A helical minibinder against a STAS/SEC14 domain-containing protein

The starting design was a 93-residue minibinder that lay with its first and third helices against a STAS/SEC14 domain-containing protein from Gammaproteobacteria.

Starting binder: NEEEEEEEEEEERLREEIMPMAQLMTELLQLALFFGVLSEEVVEEFLEEIEEVEEEAVEEAGGALAKLYKRAEKLADDVIERVEEAAEEQANQ

Target, possibly one domain of the full protein: MEIHQISFAKISVLRKDLAEITVYNGADIDLNMVDEIHHYLSSIFSDSFSLLINKTNAYSTQLDALIQFGTLTAIDKIAIFAPNKLAKMSAEFSASIPSSTDLNIEVFTDRDEALAWLI

Here is the predicted structure of the unmutated complex.
């Protein structure tokens, strides 16, 4: 399994068209960090790809960064794995941001269900 | 000694649980404000309590950290409940 480490996240390539992103505990994601992730993913995948966002660690995302994330292209499906109640509620609100409504986003409390949905 | 080492490990674990919990509460509150589910006044009151927890987590040790952790858990439950109630009220309008 191919693993990439950046200053605020681990990116695990699970398939040729699927990556898992695990943001480190305590990170606060801003616009530049979203751009960095997107450029990194674009360097890994030559075509469209799907994402598993692992929200096991406690991290925060600035509102403008969430809006920017919703405008990214070349992303087929996004599964958010949020195993605790705070993370789940935050993820559900994040998926509802208007810039994200064209993305295929689903929130899960079980990682295996998220992976099954991403098939 | 082993007893001191275990106490230091427990304190470090508690801080590592308190601080991320505060960050998640802050994120949820900012989103609730964005969607108009909570007022700015309610959000600011919670954020002030969260900031106090964060400041104390840096300063406290021993039994005070265990009490702070329980306070953070209660605050998280309060935030969750308030957001759920407000979202339900908004959906029923």
């Amino acid at each position: 399994m191919e693993i990439h480490q950046i200053s605020f996240a681990k990116i695990s390539v699970l398939r040729k068209d699927l990556a898992e992103i695990t943001v480190y505990n305590g990170a606060d994601i801003d616009l530049n960090m979203v751009d960095e992730i997107h450029h990194y993913l674009s360097s890994i995948f030559s075509d469209s790809f799907s994402l598993l966002i692992n929200k096991t660690n406690a991290y925060s995302t600035q509102l403008d960064a969430l809006i920017q994330f919703g405008t990214l292209t070349a992303i087929d499906k996004i599964a958010i794995f949020a195993p605790n109640k705070l993370a789940k509620m935050s993820a559900e609100f994040s998926a509802s941001i208007p810039s994200s409504t064209d993305l295929n986003i689903e929130v899960f409390t079980d990682r295996d269900e998220a992976l099954a949905w991403l098939i | 000694n082993e007893e001191e080492e275990e106490e230091e490990e427990e304190e470090e674990r508690l801080r590592e649980e308190i601080m991320p919990m505060a960050q998640l509460m802050t994120e949820l509150l900012q989103l609730a404000l964005f969607f108009g589910v909570l007022s700015e006044e309610v959000v600011e009151e919670f954020l002030e309590e969260i900031e106090e927890v964060e400041e104390e987590a840096v300063e406290e040790a021993g039994g005070a950290l265990a009490k702070l952790y329980k306070r953070a858990e209660k605050l998280a439950d309060d935030v969750i409940e308030r957001v759920e109630e407000a979202a339900e009220e908004q959906a029923n309008q």

On helix 1, the binder's Pro20 and Gln23 met target loops around Asn25, Gly26 and Ala58, while its Glu27 reached the target's Lys55, Thr61 and Ser90. The binder's Leu24, Met25, Leu28, Leu31, Phe34 and Phe35 covered a largely hydrophobic surface that included target Leu63, Leu86, Met89, Phe93 and Ile97. Helix 3 added Ile80, Val83 and Glu84 beside target Lys85 and Met89.

All structures and outcomes here came from computation, and none was checked by experiment. Each round mutated the baseline, the best binder up to that point.

Round 1. The mutation p.Glu27Trp was predicted to destabilize the complex severely. The glutamate had formed a salt bridge with target Lys55 and hydrogen bonds to target Ser90 and the Thr61 backbone. With tryptophan, the binder could not be placed reliably, probably because a bulky ring cannot reproduce that polar fit.

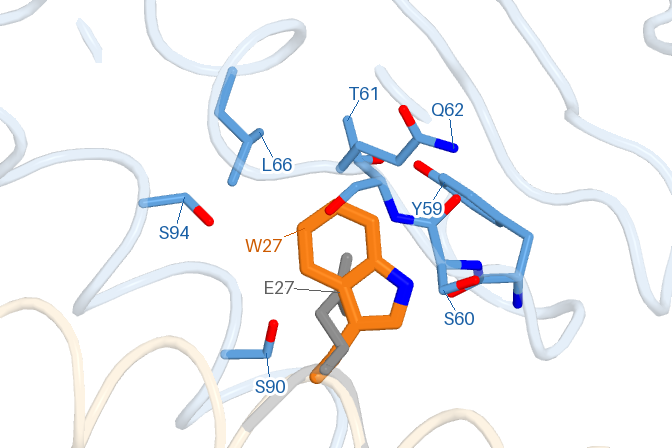
The p.Glu27Trp variant laid onto the baseline pose near target Thr61 and Ser90, with the old side chain gray, the new one orange and target residues blue. Here and below, any dashes link polar atoms that lie close in one sampled model; the text counts only contacts that most of the models share.

Round 2. With p.Leu28Phe and p.Phe35Ile, the modelled interface deteriorated. Phe28 added target Leu86 and Ser90 to the leucine's contacts with Met89 and Phe93. Ile35, however, kept only target Phe93, giving up Ser96 and Ile97, and the binder's Val37 lost Phe93. The losses may have outweighed the gains, but neither mutation was tested alone.

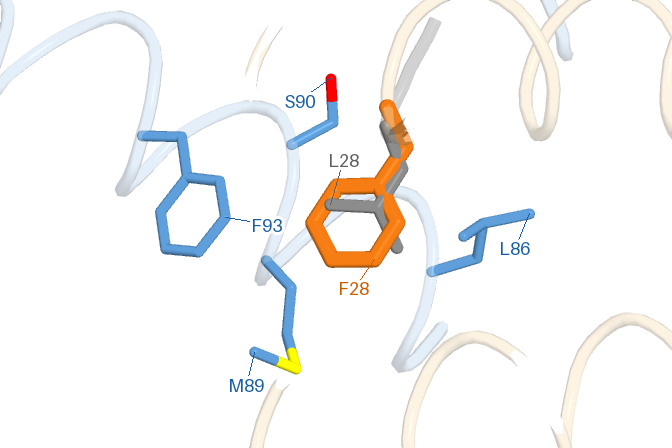
The p.Leu28Phe site beside target Leu86, Met89, Ser90 and Phe93.

Round 3. The calculation strongly disfavored p.Glu84Ala. Glu84 had paired with target Lys85 and rested against Met89, and the alanine variant had no dependable binding position. A methyl group was presumably too short to cover this part of the target.

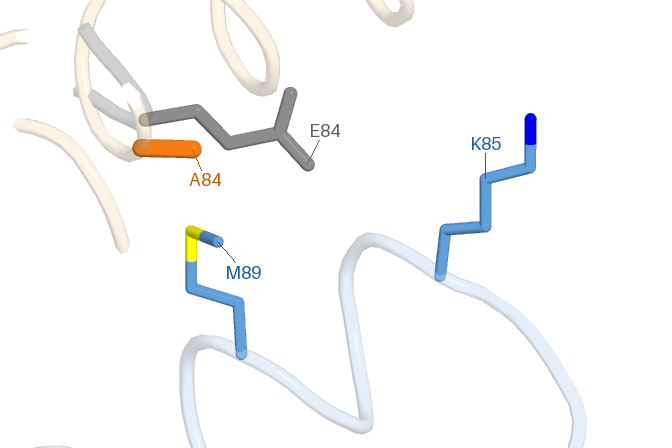
The p.Glu84Ala site with target Lys85 and Met89.

Round 4. Predicted affinity fell sharply with p.Met25Phe. The methionine had leaned on target Leu86, and its replacement left the binder's placement uncertain. Both side chains are hydrophobic, so the likelier problem was shape: a rigid ring cannot bend into a space as methionine can.

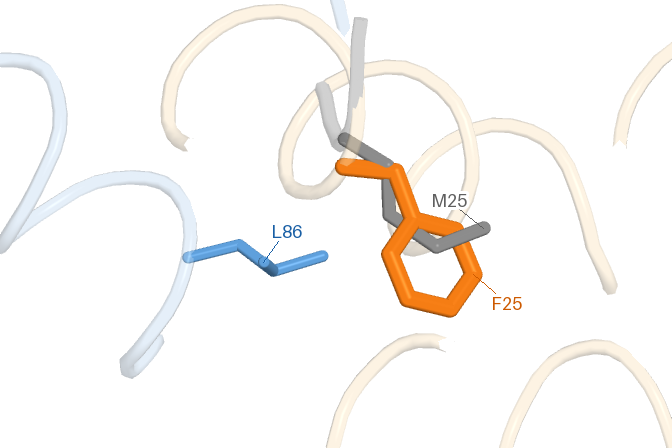
The p.Met25Phe variant laid onto the baseline pose beside target Leu86.

Round 5. Together, p.Ala76Leu and p.Glu84Ile were predicted to destabilize the complex greatly. Ala76 had only grazed target Leu86, while Glu84 had engaged Lys85 and Met89. No trustworthy arrangement emerged. Losing the glutamate might have sufficed, as in round 3, though crowding by leucine could not be excluded.

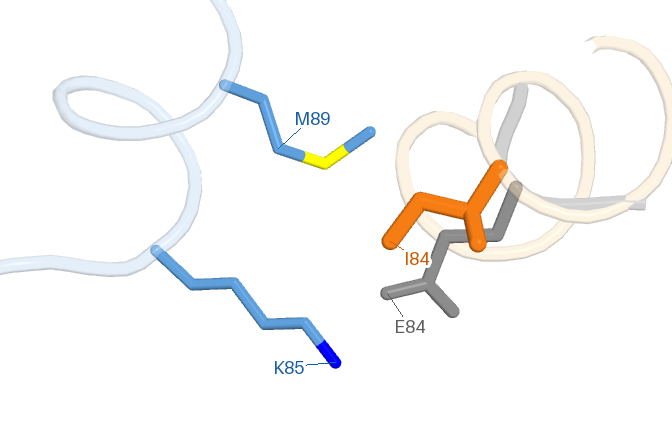
The p.Glu84Ile site, with the variant laid onto the baseline pose near target Lys85 and Met89.

Round 6. The mutation p.Glu27Leu was heavily disfavored by the calculation, which could not settle on a bound position. Leucine is much closer to glutamate in size than tryptophan is, but cannot accept hydrogen bonds from target Thr61 and Ser90. Bulk alone therefore seemed not to explain round 1.

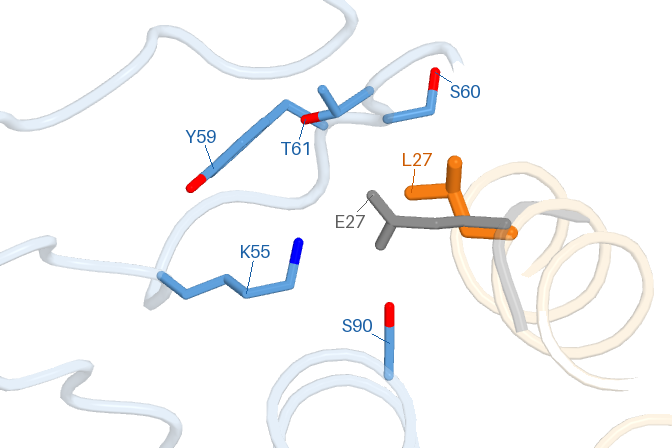
The p.Glu27Leu variant laid onto the baseline pose among target Lys55, Thr61 and Ser90.

Round 7. For p.Glu27Tyr, predicted affinity dropped steeply, and the placement was again unreliable. Tyrosine can hydrogen-bond, but its hydroxyl sits beyond a large, uncharged ring and apparently could not stand in for the carboxylate at target Thr61 and Ser90. The starting design remained the baseline.

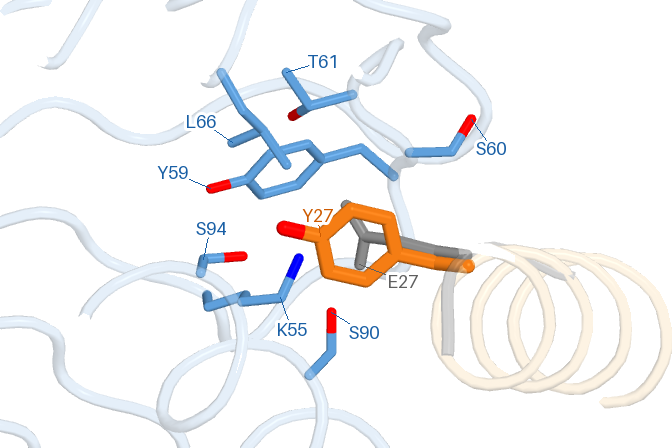
The p.Glu27Tyr variant laid onto the baseline pose near target Lys55, Thr61, Ser90 and Ser94.

Round 8. Under p.Glu16Pro and p.Gln23Glu, the modelled interface deteriorated badly, leaving no credible docking. Glu16 had brushed target Asn25, and Gln23 had hydrogen-bonded to the backbone of target Gly26 and Ala27. Proline could have distorted helix 1, or a new charge could have suited that loop poorly; the pair could not distinguish these causes.

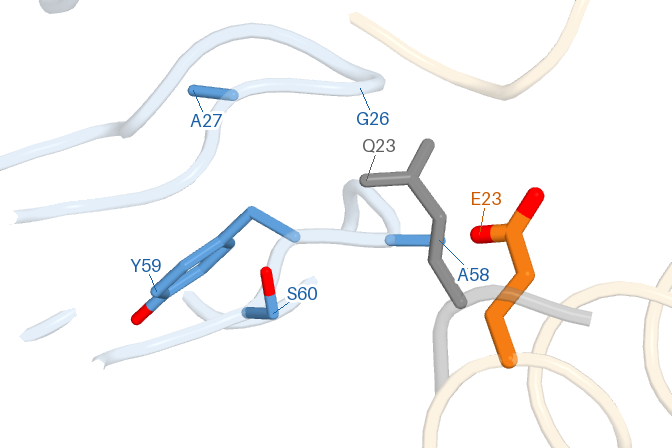
The p.Gln23Glu site facing target Gly26, Ala27 and Ala58.

Round 9. Combining p.Met25Trp with p.Leu28Tyr lowered predicted affinity drastically. The original residues had covered target Leu86, Met89 and Phe93, whereas the variant found no convincing position. Overcrowding was plausible, since rings at these sites had also featured in rounds 2 and 4, but neither mutation could be singled out.

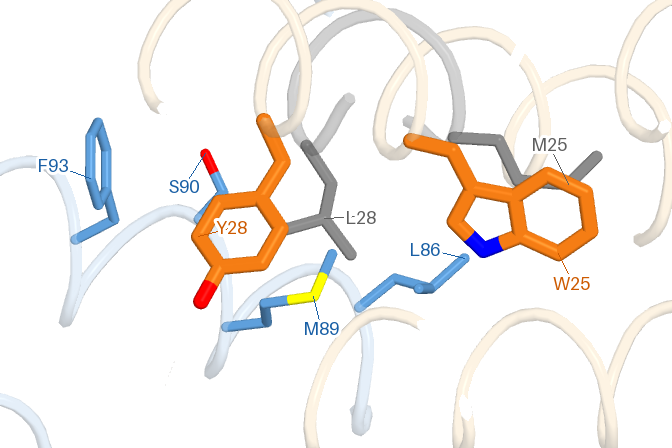
The p.Met25Trp and p.Leu28Tyr sites against target Leu86, Met89, Ser90 and Phe93.

Round 10. The mutation p.Gln23Gly was predicted to stabilize the complex. Glycine gave up the hydrogen bonds to the backbone of target Gly26 and Ala27 and only skimmed Ser60. Its neighbors gained, however: Glu16 formed a backbone hydrogen bond with target Asn25, Pro20 reached Gly26, and Leu24 reached Tyr59. Removing the side chain probably let helix 1 settle closer to the loops. This variant became the baseline.

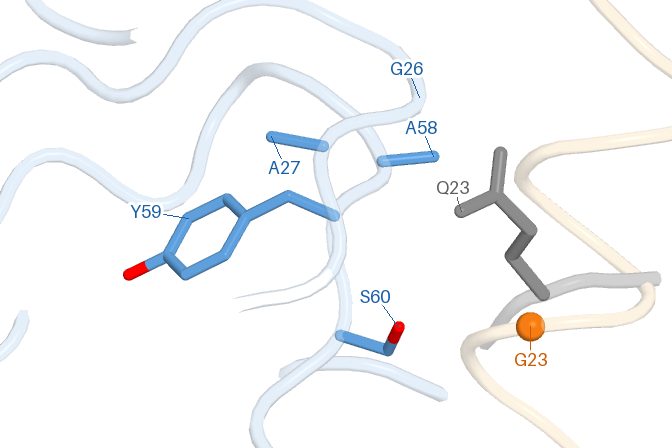
The p.Gln23Gly site beside target Gly26, Ala27, Tyr59 and Ser60.

Round 11. With p.Ile80Val and p.Ala87Gln, the modelled interface improved. Ile80 had by then been touching just target Lys85 and Leu86, and the smaller valine reached Met89 as well. Gln87 lightly touched target Met89 and Phe93, where the alanine had made no lasting contact. The binder's Leu24 also traded target Tyr59 for target Ala87. Helix 3 may have seated more snugly, though the credit could not be divided. Both mutations were carried forward.

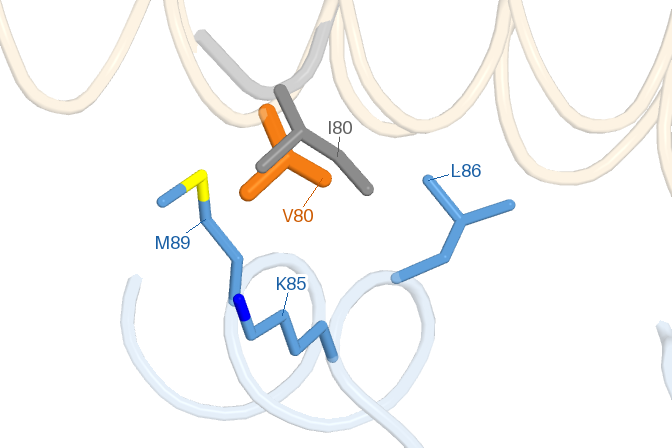
The p.Ile80Val site with target Lys85, Leu86 and Met89.

Round 12. The mutation p.Glu27Asp was predicted to destabilize the complex markedly. Like the glutamate in this baseline, aspartate touched target Ser60 and hydrogen-bonded to Ser90 and the Thr61 backbone. Only the contact between binder Leu28 and target Leu86 disappeared, which hardly explained so large an effect. The shorter side chain may have kept its bonds at the cost of strain.

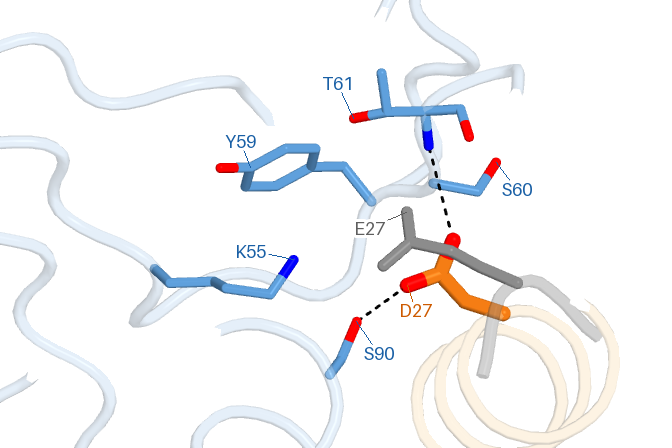
The p.Glu27Asp site among target Lys55, Ser60, Thr61 and Ser90.

Round 13. The pair p.Glu27Lys and p.Leu31Ala was strongly disfavored, and the calculation yielded no reliable complex. Lysine reversed the charge beside target Thr61 and Ser90, while alanine removed most of a side chain that had covered target Leu66, Phe93 and Ile97. Either could have been costly, so the role of Leu31 stayed unresolved.

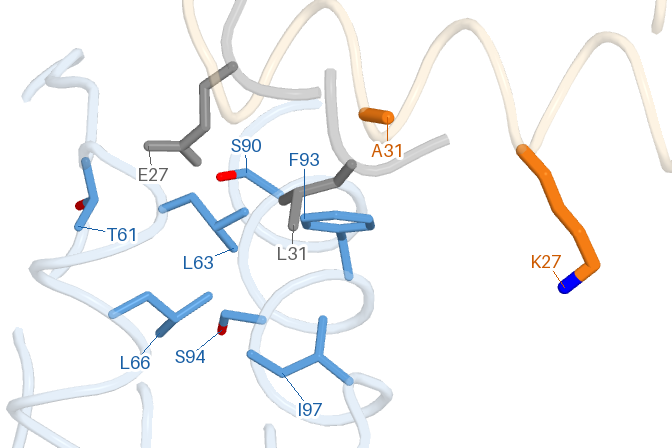
The p.Glu27Lys and p.Leu31Ala sites near target Thr61, Leu66, Ser90, Phe93 and Ile97.

Round 14. Predicted affinity rose with p.Pro20Gly. Proline had pressed against target Asn25, Gly26 and Ala58, whereas glycine merely brushed Gly26, Ala58 and Tyr59. The binder's Glu16 lost its hydrogen bond, but Glu27 exchanged target Ser60 for Leu66, and Leu28 gained target Ser90. Removing the rigid ring perhaps let the middle of helix 1 fit better. The mutation joined the baseline.

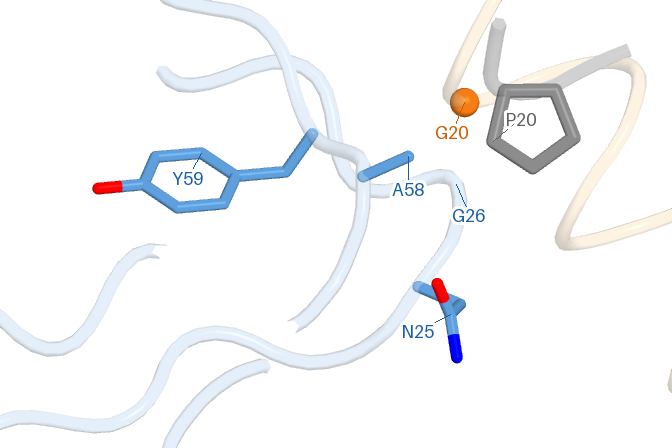
The p.Pro20Gly site facing target Asn25, Gly26, Ala58 and Tyr59.

Round 15. The mutation p.Leu24Glu left predicted affinity essentially unchanged. The glutamate kept the leucine's contacts with target Leu86 and Ala87 and added a salt bridge to Lys55, while the binder's Glu27 switched a hydrogen bond from target Ser90 to Ser94. The cost of partly burying a charge may have cancelled the gain, and the baseline kept its leucine.

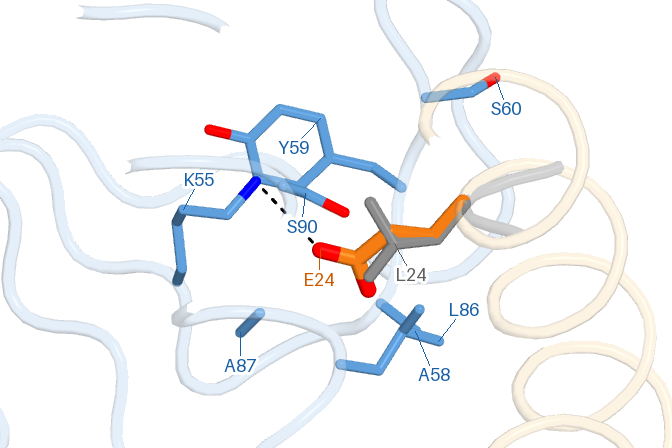
The p.Leu24Glu site with target Lys55, Leu86 and Ala87.

Round 16. After p.Phe34Trp and p.Glu84Pro, the modelled interface deteriorated sharply. Tryptophan kept target Leu63 and Pro98 and added Ile97, but Pro84 lost the glutamate's contact with target Met89. That loss, or disruption of helix 3 by proline, was the likelier cause, although the two mutations were not separated.

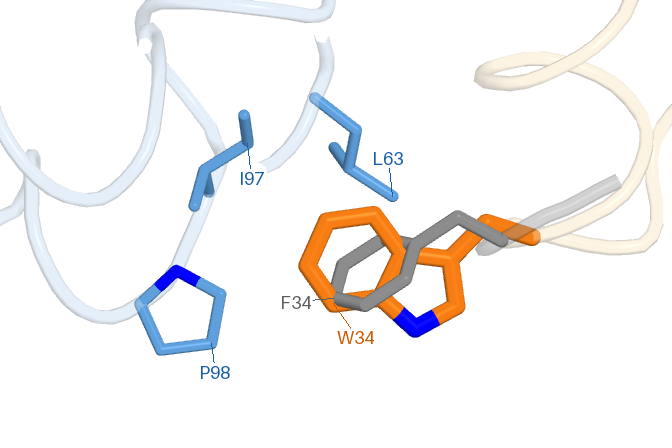
The p.Phe34Trp site against target Leu63, Ile97 and Pro98.

The best design was the one from round 14, carrying p.Pro20Gly, p.Gln23Gly, p.Ile80Val and p.Ala87Gln. The calculation favored it far above the start and modelled its interface with confidence.

Final binder: NEEEEEEEEEEERLREEIMGMAGLMTELLQLALFFGVLSEEVVEEFLEEIEEVEEEAVEEAGGALAKLYKRAEKLADDVVERVEEAQEEQANQ

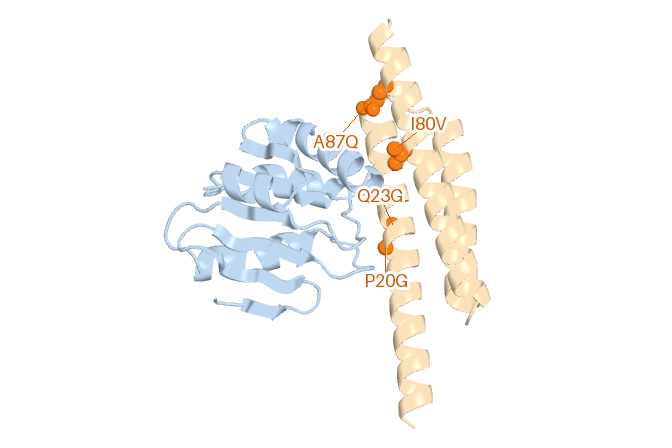
The whole final complex, with the target pale blue, the binder pale orange and side chains that differ from the start shown as orange spheres.

For this target, the predictions favored a polar anchor beside a broad hydrophobic face. The anchor was the binder's Glu27, hydrogen-bonded to target Ser90 and the Thr61 backbone; aromatic, aliphatic and shorter acidic replacements were all disfavored. The face comprised binder Leu24, Met25, Leu28, Leu31, Phe34, Phe35 and Val37, spread over target Leu63, Leu66, Leu86, Met89, Phe93 and Ile97. Position 24 also tolerated glutamate.

On helix 3, the favored arrangement placed Val80, Val83, Glu84 and Gln87 along target Lys85, Leu86, Met89 and Phe93. Every variant lacking Glu84 fared much worse, although its salt bridge was absent from the final model, so its reach to Met89 may have mattered more than that pairing. Facing the target's loops, glycine was preferred at binder positions 20 and 23, even at the price of direct contacts.

The predictions argued against replacing Glu27 or Glu84 and against a ring at position 25. More tentatively, since these came only in pairs, they disfavored rings at position 28, smaller residues at 31 and 35, and new prolines within the helices.